User: What surface does this nanobody cover on its target, a stress-response A/B barrel domain-containing protein from Bacteroidia?

Target: MIKHIAMFKFKAFDSAEEKEKYHNRLQNAFDGLEEKIPEIKFLQIGFDQLHSDASFDFIVNVDIENMDALPLYANHPEHLKAVSIVKEMVAERKVIDYEF

Starting binder: QVQLVESGGGSVQAGGSLRLSCAASGNTFSDADMGWFRQAPGKEREGVAALTSNGDNTYYADSVKGRFTVSLDNAKNTVYLQMNSLKPEDTALYYCAATFNWFGDLEPDPYVKYYWGQGTQVTVSA

In silico complex, binder last:
Amino acid sequence: MIKHIAMFKFKAFDSAEEKEKYHNRLQNAFDGLEEKIPEIKFLQIGFDQLHSDASFDFIVNVDIENMDALPLYANHPEHLKAVSIVKEMVAERKVIDYEF
Amino acid sequence: QVQLVESGGGSVQAGGSLRLSCAASGNTFSDADMGWFRQAPGKEREGVAALTSNGDNTYYADSVKGRFTVSLDNAKNTVYLQMNSLKPEDTALYYCAATFNWFGDLEPDPYVKYYWGQGTQVTVSA
């Protein structure tokens, strides 16, 4: 099993309303993605609650069956739709990948 | 389907300038990260410059920092590479690349799908 974790820091939002609308679009984009992409064995997203100087804003946590399945997930059209929404506000992205 | 067409290559003397263009066509291209790579004869392909789709982050190889500038014209679906103060060691075949995933730094991720142009030759004479 491969753990893939991506963390994102967003650009400043113009308003709390725009932030809320964007968060809802992200939730909708990732909701049920594991049913559309067979290689996903676990999927969870999260929005940061701490808001510290060290905090990022958004996390995607996914388990992929193995290394051979990783490109099938990464390049899947449904995954890329979600990526396009994240790209709208991303300022910084960090990732880690490991086998377990 | 994504198609990338490079132009603007040619021959110049050292110290000269060239501007490469990469016109992109396809479905939704405004969401793609774009970059430039180069390959000299007998060498491995290396990353030169990259730009995230939102235009906020640029990356440059150390060998070109301060001399090359990557930019994007979203209205024309075109990425540019302005190359100034050219040196003979800049001689290479220059490729445009795009991905709907993430460019990280200048090394292609082996798990990510990239679209490649055919390349445009840049030759810098002493």
């Amino acid at each position: 099993m491969i753990k893939h974790i991506a963390m994102f820091k967003f650009k400043a939002f113009d308003s709390a309303e725009e932030k809320e609308k964007y968060h809802n679009r992200l939730q909708n984009a990732f909701d049920g993605l594991e049913e559309k992409i067979p290689e996903i064995k676990f999927l969870q997203i999260g929005f940061d609650q701490l808001h510290s100087d060290a905090s990022f804003d958004f996390i995607v946590n996914v388990d992929i069956e193995n290394m051979d399945a990783l490109p099938l997930y990464a390049n899947h059209p449904e995954h890329l739709k979600a990526v396009s929404i994240v790209k709208e506000m991303v300022a910084e992205r960090k990732v880690i990948d490991y086998e377990f | 389907q994504v198609q990338l067409v490079e132009s603007g290559g040619g021959s110049v003397q050292a110290g000269g300038s060239l501007r490469l263009s990469c016109a992109a066509s396809g479905n939704t291209f405004s969401d793609a990260d774009m970059g430039w790579f180069r390959q000299a004869p007998g060498k491995e392909r290396e990353g030169v410059a990259a730009l995230t789709s939102n235009g906020d982050n640029t990356y440059y190889a150390d060998s070109v920092k301060g001399r090359f500038t990557v930019s994007l014209d979203n209205a024309k679906n075109t990425v540019y590479l302005q190359m100034n103060s050219l040196k003979p060691e800049d001689t290479a075949l220059y490729y445009c690349a795009a991905t709907f995933n993430w460019f990280g730094d200048l090394e292609p991720d082996p798990y990510v799908k990239y679209y490649w142009g055919q390349g445009t030759q840049v030759t810098v004479s002493a």

Expert: It covers a largely helical face running from target Met67 to Glu88, plus nearby Lys11, Val90, Ala91 and Arg93. None of these binders has been made or assayed; structures and outcomes alike are computed. Numbering is sequential along each chain, not an antibody scheme, and the parent is the best design so far.

User: In CDR1, Asp31 rests against target Ser84 and hydrogen bonds through its backbone to Lys87. Would the aspartate 31 to histidine variant bind the target better or worse than the parent?

Expert: Neither; predicted binding is about the same. Histidine keeps both contacts, which apparently don't require aspartate.

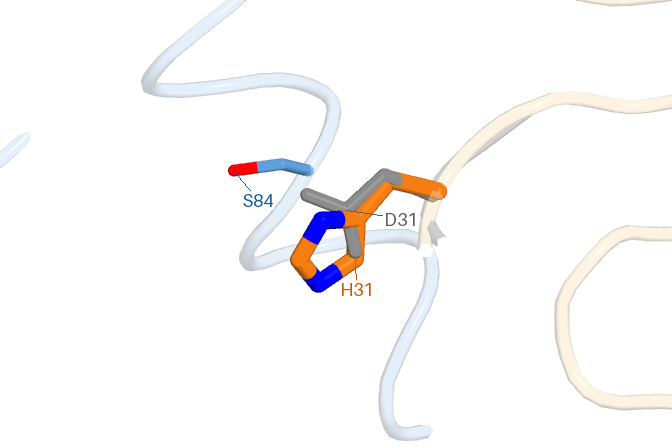
Aspartate 31 (gray) to histidine (orange), beside target Ser84 (blue). Here and below, any dashes link polar atoms that lie close in one sampled model; the text follows the consensus of the predictions, so the two can differ.

User: CDR2's Ser53 just grazes target Lys87. True or false: serine 53 to asparagine would outperform the parent.

Expert: False, the two are predicted to tie. Asparagine meets target Val90, but binder Asn54 loses its hydrogen bond to the Lys87 backbone, perhaps an even trade.

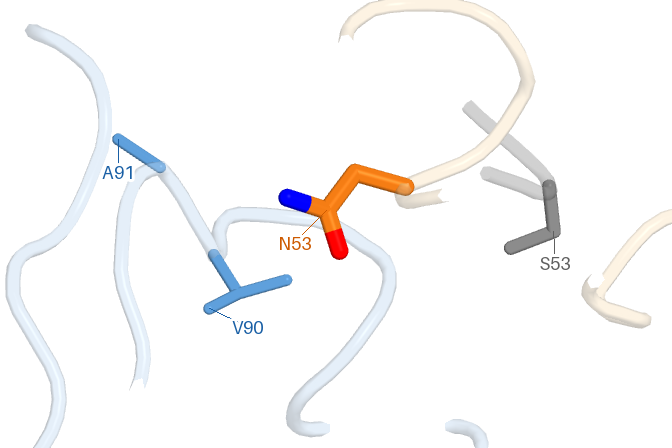
Serine 53 to asparagine near target Val90 and Ala91, with the old binder laid onto the new pose.

User: CDR3's Trp102 lies against target Phe8, Val83, Val86, Lys87, Val90 and Arg93. Would tryptophan 102 to glutamine tighten or loosen the grip?

Expert: Loosen it, by prediction. Of that patch, glutamine keeps only Lys87, and contacts shift elsewhere. A smaller, polar side chain probably covers this largely nonpolar surface poorly.

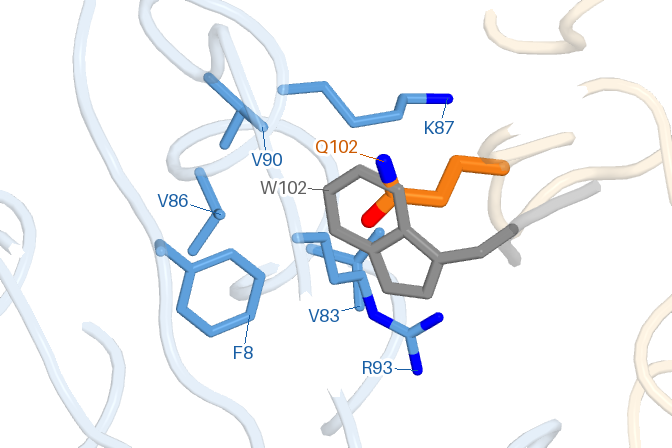
Tryptophan 102 to glutamine, with target Phe8, Val83, Val86, Lys87, Val90 and Arg93.

User: CDR1's Asp33 forms a salt bridge with target Lys87. Would the aspartate 33 to asparagine variant bind better or worse?

Expert: Worse than the parent, as modelled, and it cannot be placed reliably on the target. Asparagine is similar in size but neutral, suggesting that the charge matters.

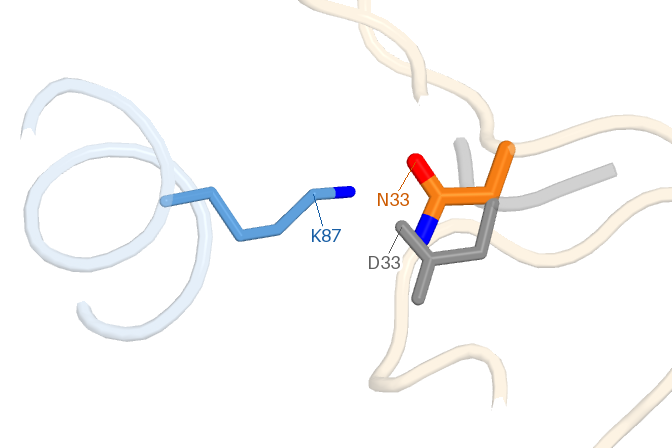
Aspartate 33 to asparagine, with target Lys87.

User: CDR2's Asn54 hydrogen bonds to the target backbone at Lys87 and Val90. True or false: asparagine 54 to aspartate would beat the parent.

Expert: False, a tie is expected. Aspartate exchanges those bonds for a salt bridge with target Lys11, with no apparent net benefit.

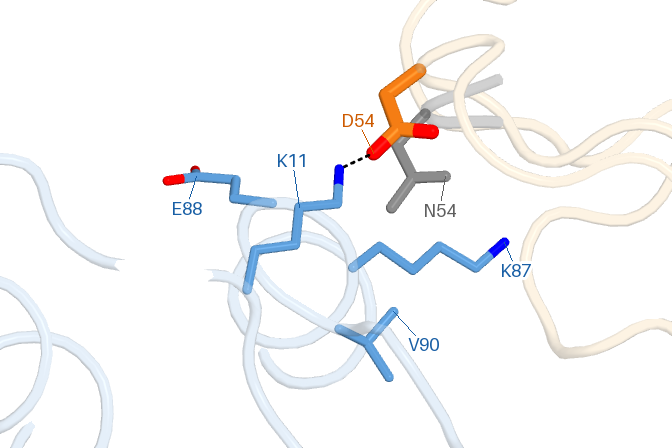
Asparagine 54 to aspartate, with target Lys11, Lys87, Glu88 and Val90.

User: The patch under binder Trp102 includes target Arg93. Would tryptophan 102 to glutamate tighten or loosen the grip?

Expert: Loosen it, the predictions say. Glutamate forms a salt bridge with Arg93 but leaves the rest of the patch. As with glutamine, lost nonpolar packing is the likely cost.

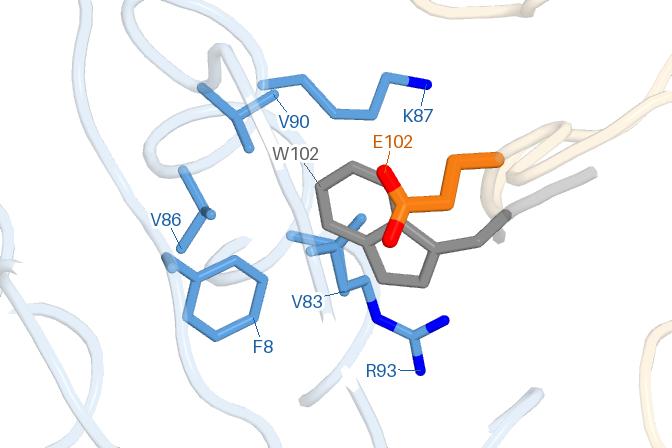
Tryptophan 102 to glutamate, with target Phe8, Val83, Val86, Lys87, Val90 and Arg93.

User: Asparagine 54 to glycine removes the binder side chain that bonds to the target backbone. Better or worse?

Expert: Neither; computed binding is about the same. Glycine makes no lasting contact, so both substitutions here suggest that Asn54's hydrogen bonds are dispensable.

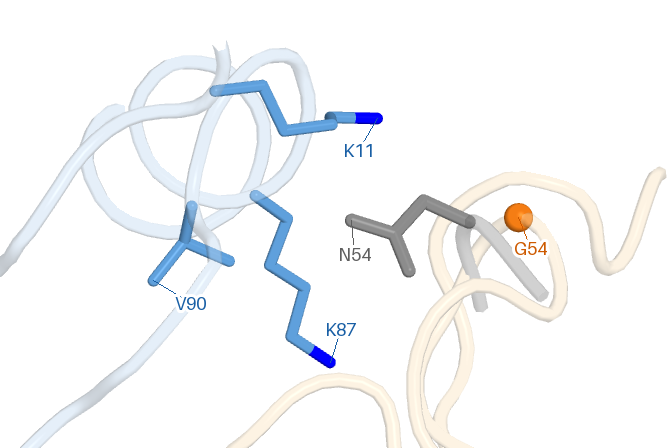
Asparagine 54 to glycine, with target Lys11, Lys87 and Val90.

User: CDR3's Phe100 leans on target Leu80, and its backbone bonds to Lys87. True or false: phenylalanine 100 to tryptophan would outperform the parent.

Expert: False, they tie in the predictions. Tryptophan only brushes target Leu80, Val83 and Lys87, while binder Asp31 switches from packing against Ser84 to hydrogen bonding with it. The larger ring seems to add no useful packing.

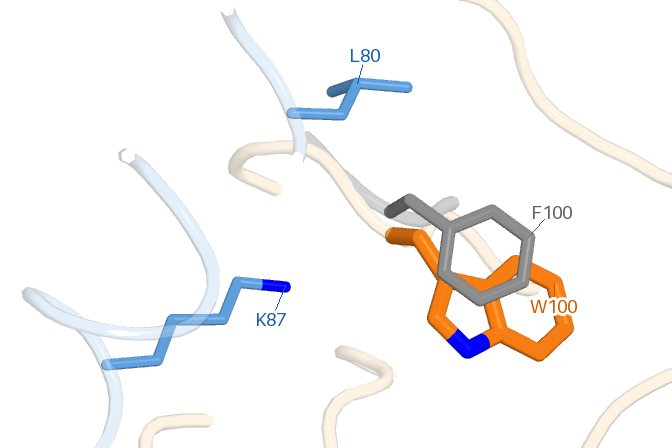
Phenylalanine 100 to tryptophan, with target Leu80 and Lys87.

User: CDR1's Met34 has no consistent contact with the target. Would methionine 34 to valine tighten or loosen the grip?

Expert: Neither, as modelled. Valine doesn't engage the target either. Binder Phe100 loses its packing against target Leu80, apparently at little cost.

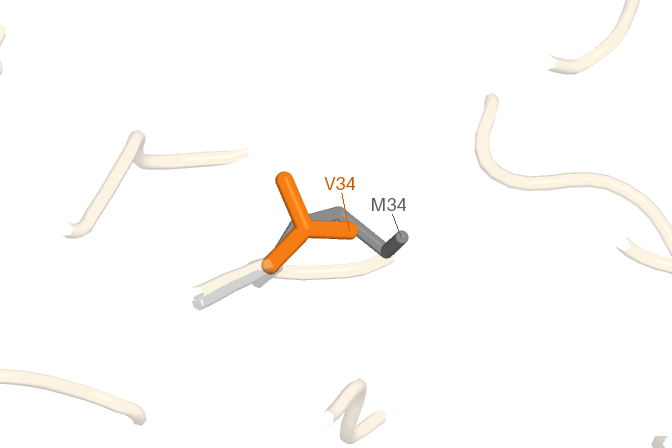
Methionine 34 to valine, with no target residue close enough to draw.

User: CDR3's Tyr111 sits against target Met67, Leu70 and Pro71, and its backbone bonds to Asn75. Would the tyrosine 111 to glutamine variant bind better or worse?

Expert: About the same, by prediction. Glutamine loses Met67 but keeps the rest, so a ring seems unnecessary here in this parent.

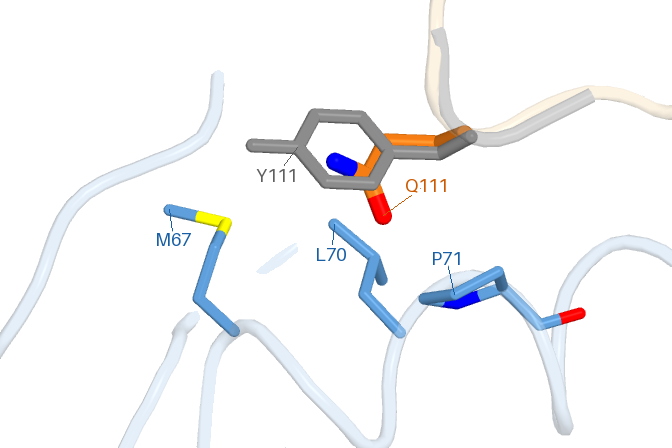
Tyrosine 111 to glutamine, with target Met67, Leu70 and Pro71.

User: CDR3's Phe103 makes no sustained target contact. True or false: phenylalanine 103 to methionine would outperform the parent.

Expert: True, it is predicted to bind better, and it becomes the parent. Methionine also stays off the target, but binder Asp105 and Asp109 gain salt bridges with target Arg93. Meanwhile, binder Asp31 loses its packing with Ser84, Asn54 its bond to Lys87, and Asp56 its bridge to Lys11. The benefit may be indirect, through how CDR3 settles.

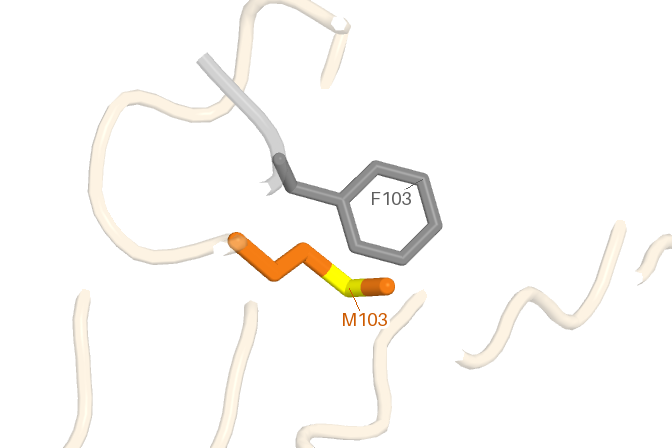
Phenylalanine 103 to methionine, with no target residue near enough to show.

User: In this parent, Trp102 contacts target Lys87, Val90 and Arg93. Would tryptophan 102 to tyrosine tighten or loosen the grip?

Expert: Tighten it, as computed, so Tyr102 joins Met103 in the parent. Tyrosine touches the same residues. Its ring plausibly preserves packing that glutamine and glutamate lose, though the contacts don't explain its advantage over tryptophan.

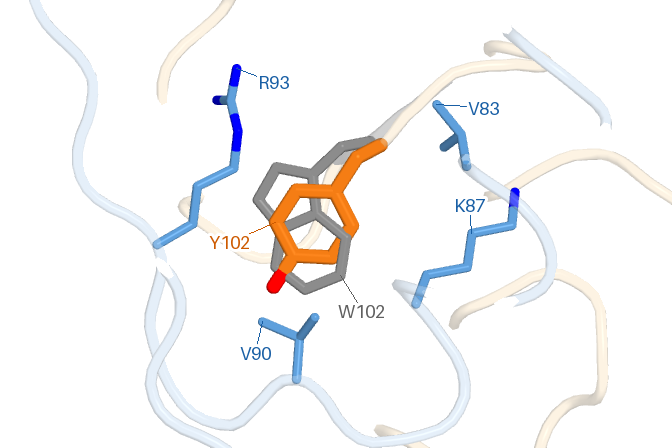
Tryptophan 102 to tyrosine, with target Val83, Lys87, Val90 and Arg93.

User: Binder Tyr111 now lies against target His4, Leu70, Pro71 and Ala74, hydrogen bonds to target Asp97, and keeps its backbone bond to Asn75. Is tyrosine 111 to lysine better or worse?

Expert: Far worse in predicted binding, with no dependable bound arrangement. Since neutral glutamine is tolerated in the starting design, the trouble may be a positive charge against a largely nonpolar patch, though the parents differ.

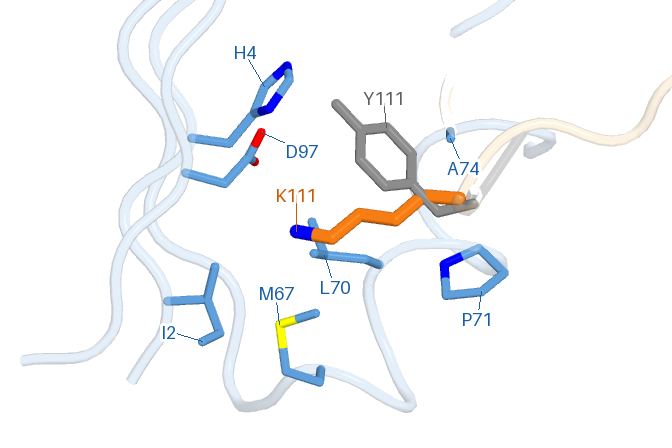
Tyrosine 111 to lysine, laid onto the earlier pose, with target residues including His4, Leu70, Pro71, Ala74 and Asp97.

User: CDR3's Asp109 has a salt bridge with target Arg93. True or false: aspartate 109 to glutamine would beat the parent.

Expert: False, they are expected to tie. Glutamine only skims target Arg93 and Val95. The bridge seems expendable, perhaps because binder Asp105 can also pair with that arginine.

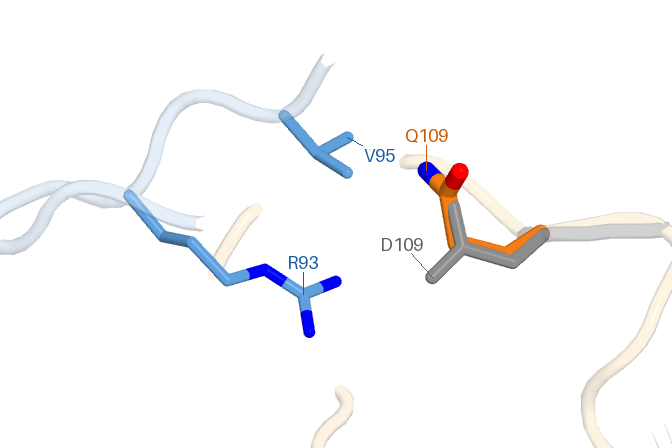
Aspartate 109 to glutamine, with target Arg93 and Val95.

User: CDR3's Val112 lightly touches target Ala74 and Asn75. Would valine 112 to leucine tighten or loosen the grip?

Expert: Loosen it, by prediction. Leucine makes the same light contacts, and binder Asn101 gains packing with target Val83, so the contacts don't account for the loss. Valine's branching near the backbone might support the loop's shape.

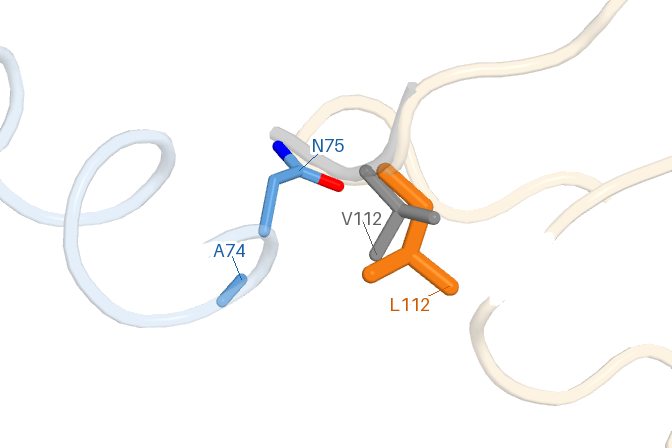
Valine 112 to leucine, with target Ala74 and Asn75.

User: Binder Phe100 now only grazes target Leu80 and Lys87. Would the phenylalanine 100 to arginine variant bind better or worse?

Expert: Neither; modelled binding is about the same. Arginine rests against Leu80 and bonds through its backbone to Lys87. Together with the tryptophan variant, this suggests a position tolerant of different large side chains.

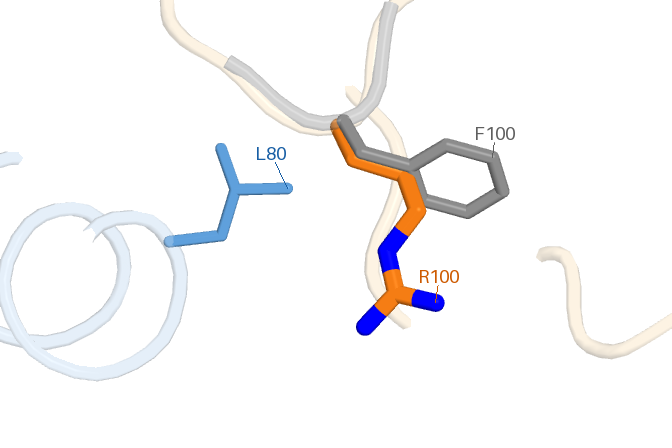
Phenylalanine 100 to arginine, with target Leu80.

User: CDR2's Asp56 has no stable target contact in this parent. True or false: aspartate 56 to leucine would outperform it.

Expert: True, predicted binding improves, and the substitution is kept. Leucine has no stable contact either, so the cause is unclear. Removing a charge that no longer pairs with target Lys11 might help.

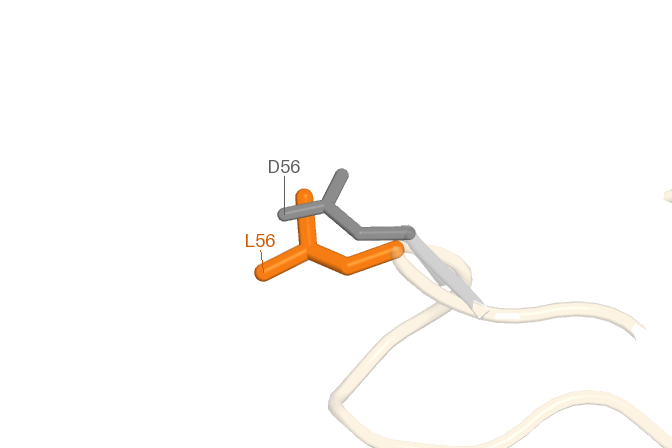
Aspartate 56 to leucine, with no target residue close enough to draw.

User: Which design is best overall?

Expert: The one combining phenylalanine 103 to methionine, tryptophan 102 to tyrosine and aspartate 56 to leucine. It is predicted to bind far better than the start, with a confidently modelled interface.

Its sequence: QVQLVESGGGSVQAGGSLRLSCAASGNTFSDADMGWFRQAPGKEREGVAALTSNGLNTYYADSVKGRFTVSLDNAKNTVYLQMNSLKPEDTALYYCAATFNYMGDLEPDPYVKYYWGQGTQVTVSA

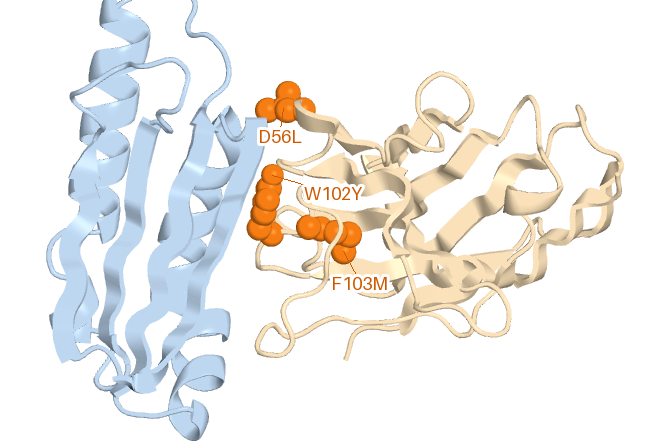
The final complex, with the target pale blue, the binder pale orange and side chains that differ from the start as orange spheres.

User: What does this target want from a binder?

Expert: The predictions favor surrounding target Lys87, with a negative charge at binder position 33 and backbone hydrogen bonds from positions 31 and 101. They favor an aromatic ring at 102, tyrosine best among those tried, against target Lys87, Val90 and Arg93, with binder Asp105 pairing with that arginine. Position 111 suits an uncharged side chain over target Leu70 and Pro71, with its backbone bonded to Asn75.

Away from direct contact, they favor methionine at 103 and leucine at 56, while the side chains at 31, 34, 53, 54, 100 and 109 tolerate the substitutions tried. They argue against neutralizing Asp33, putting glutamine or glutamate at 102, enlarging Val112 to leucine and, above all, placing lysine at 111.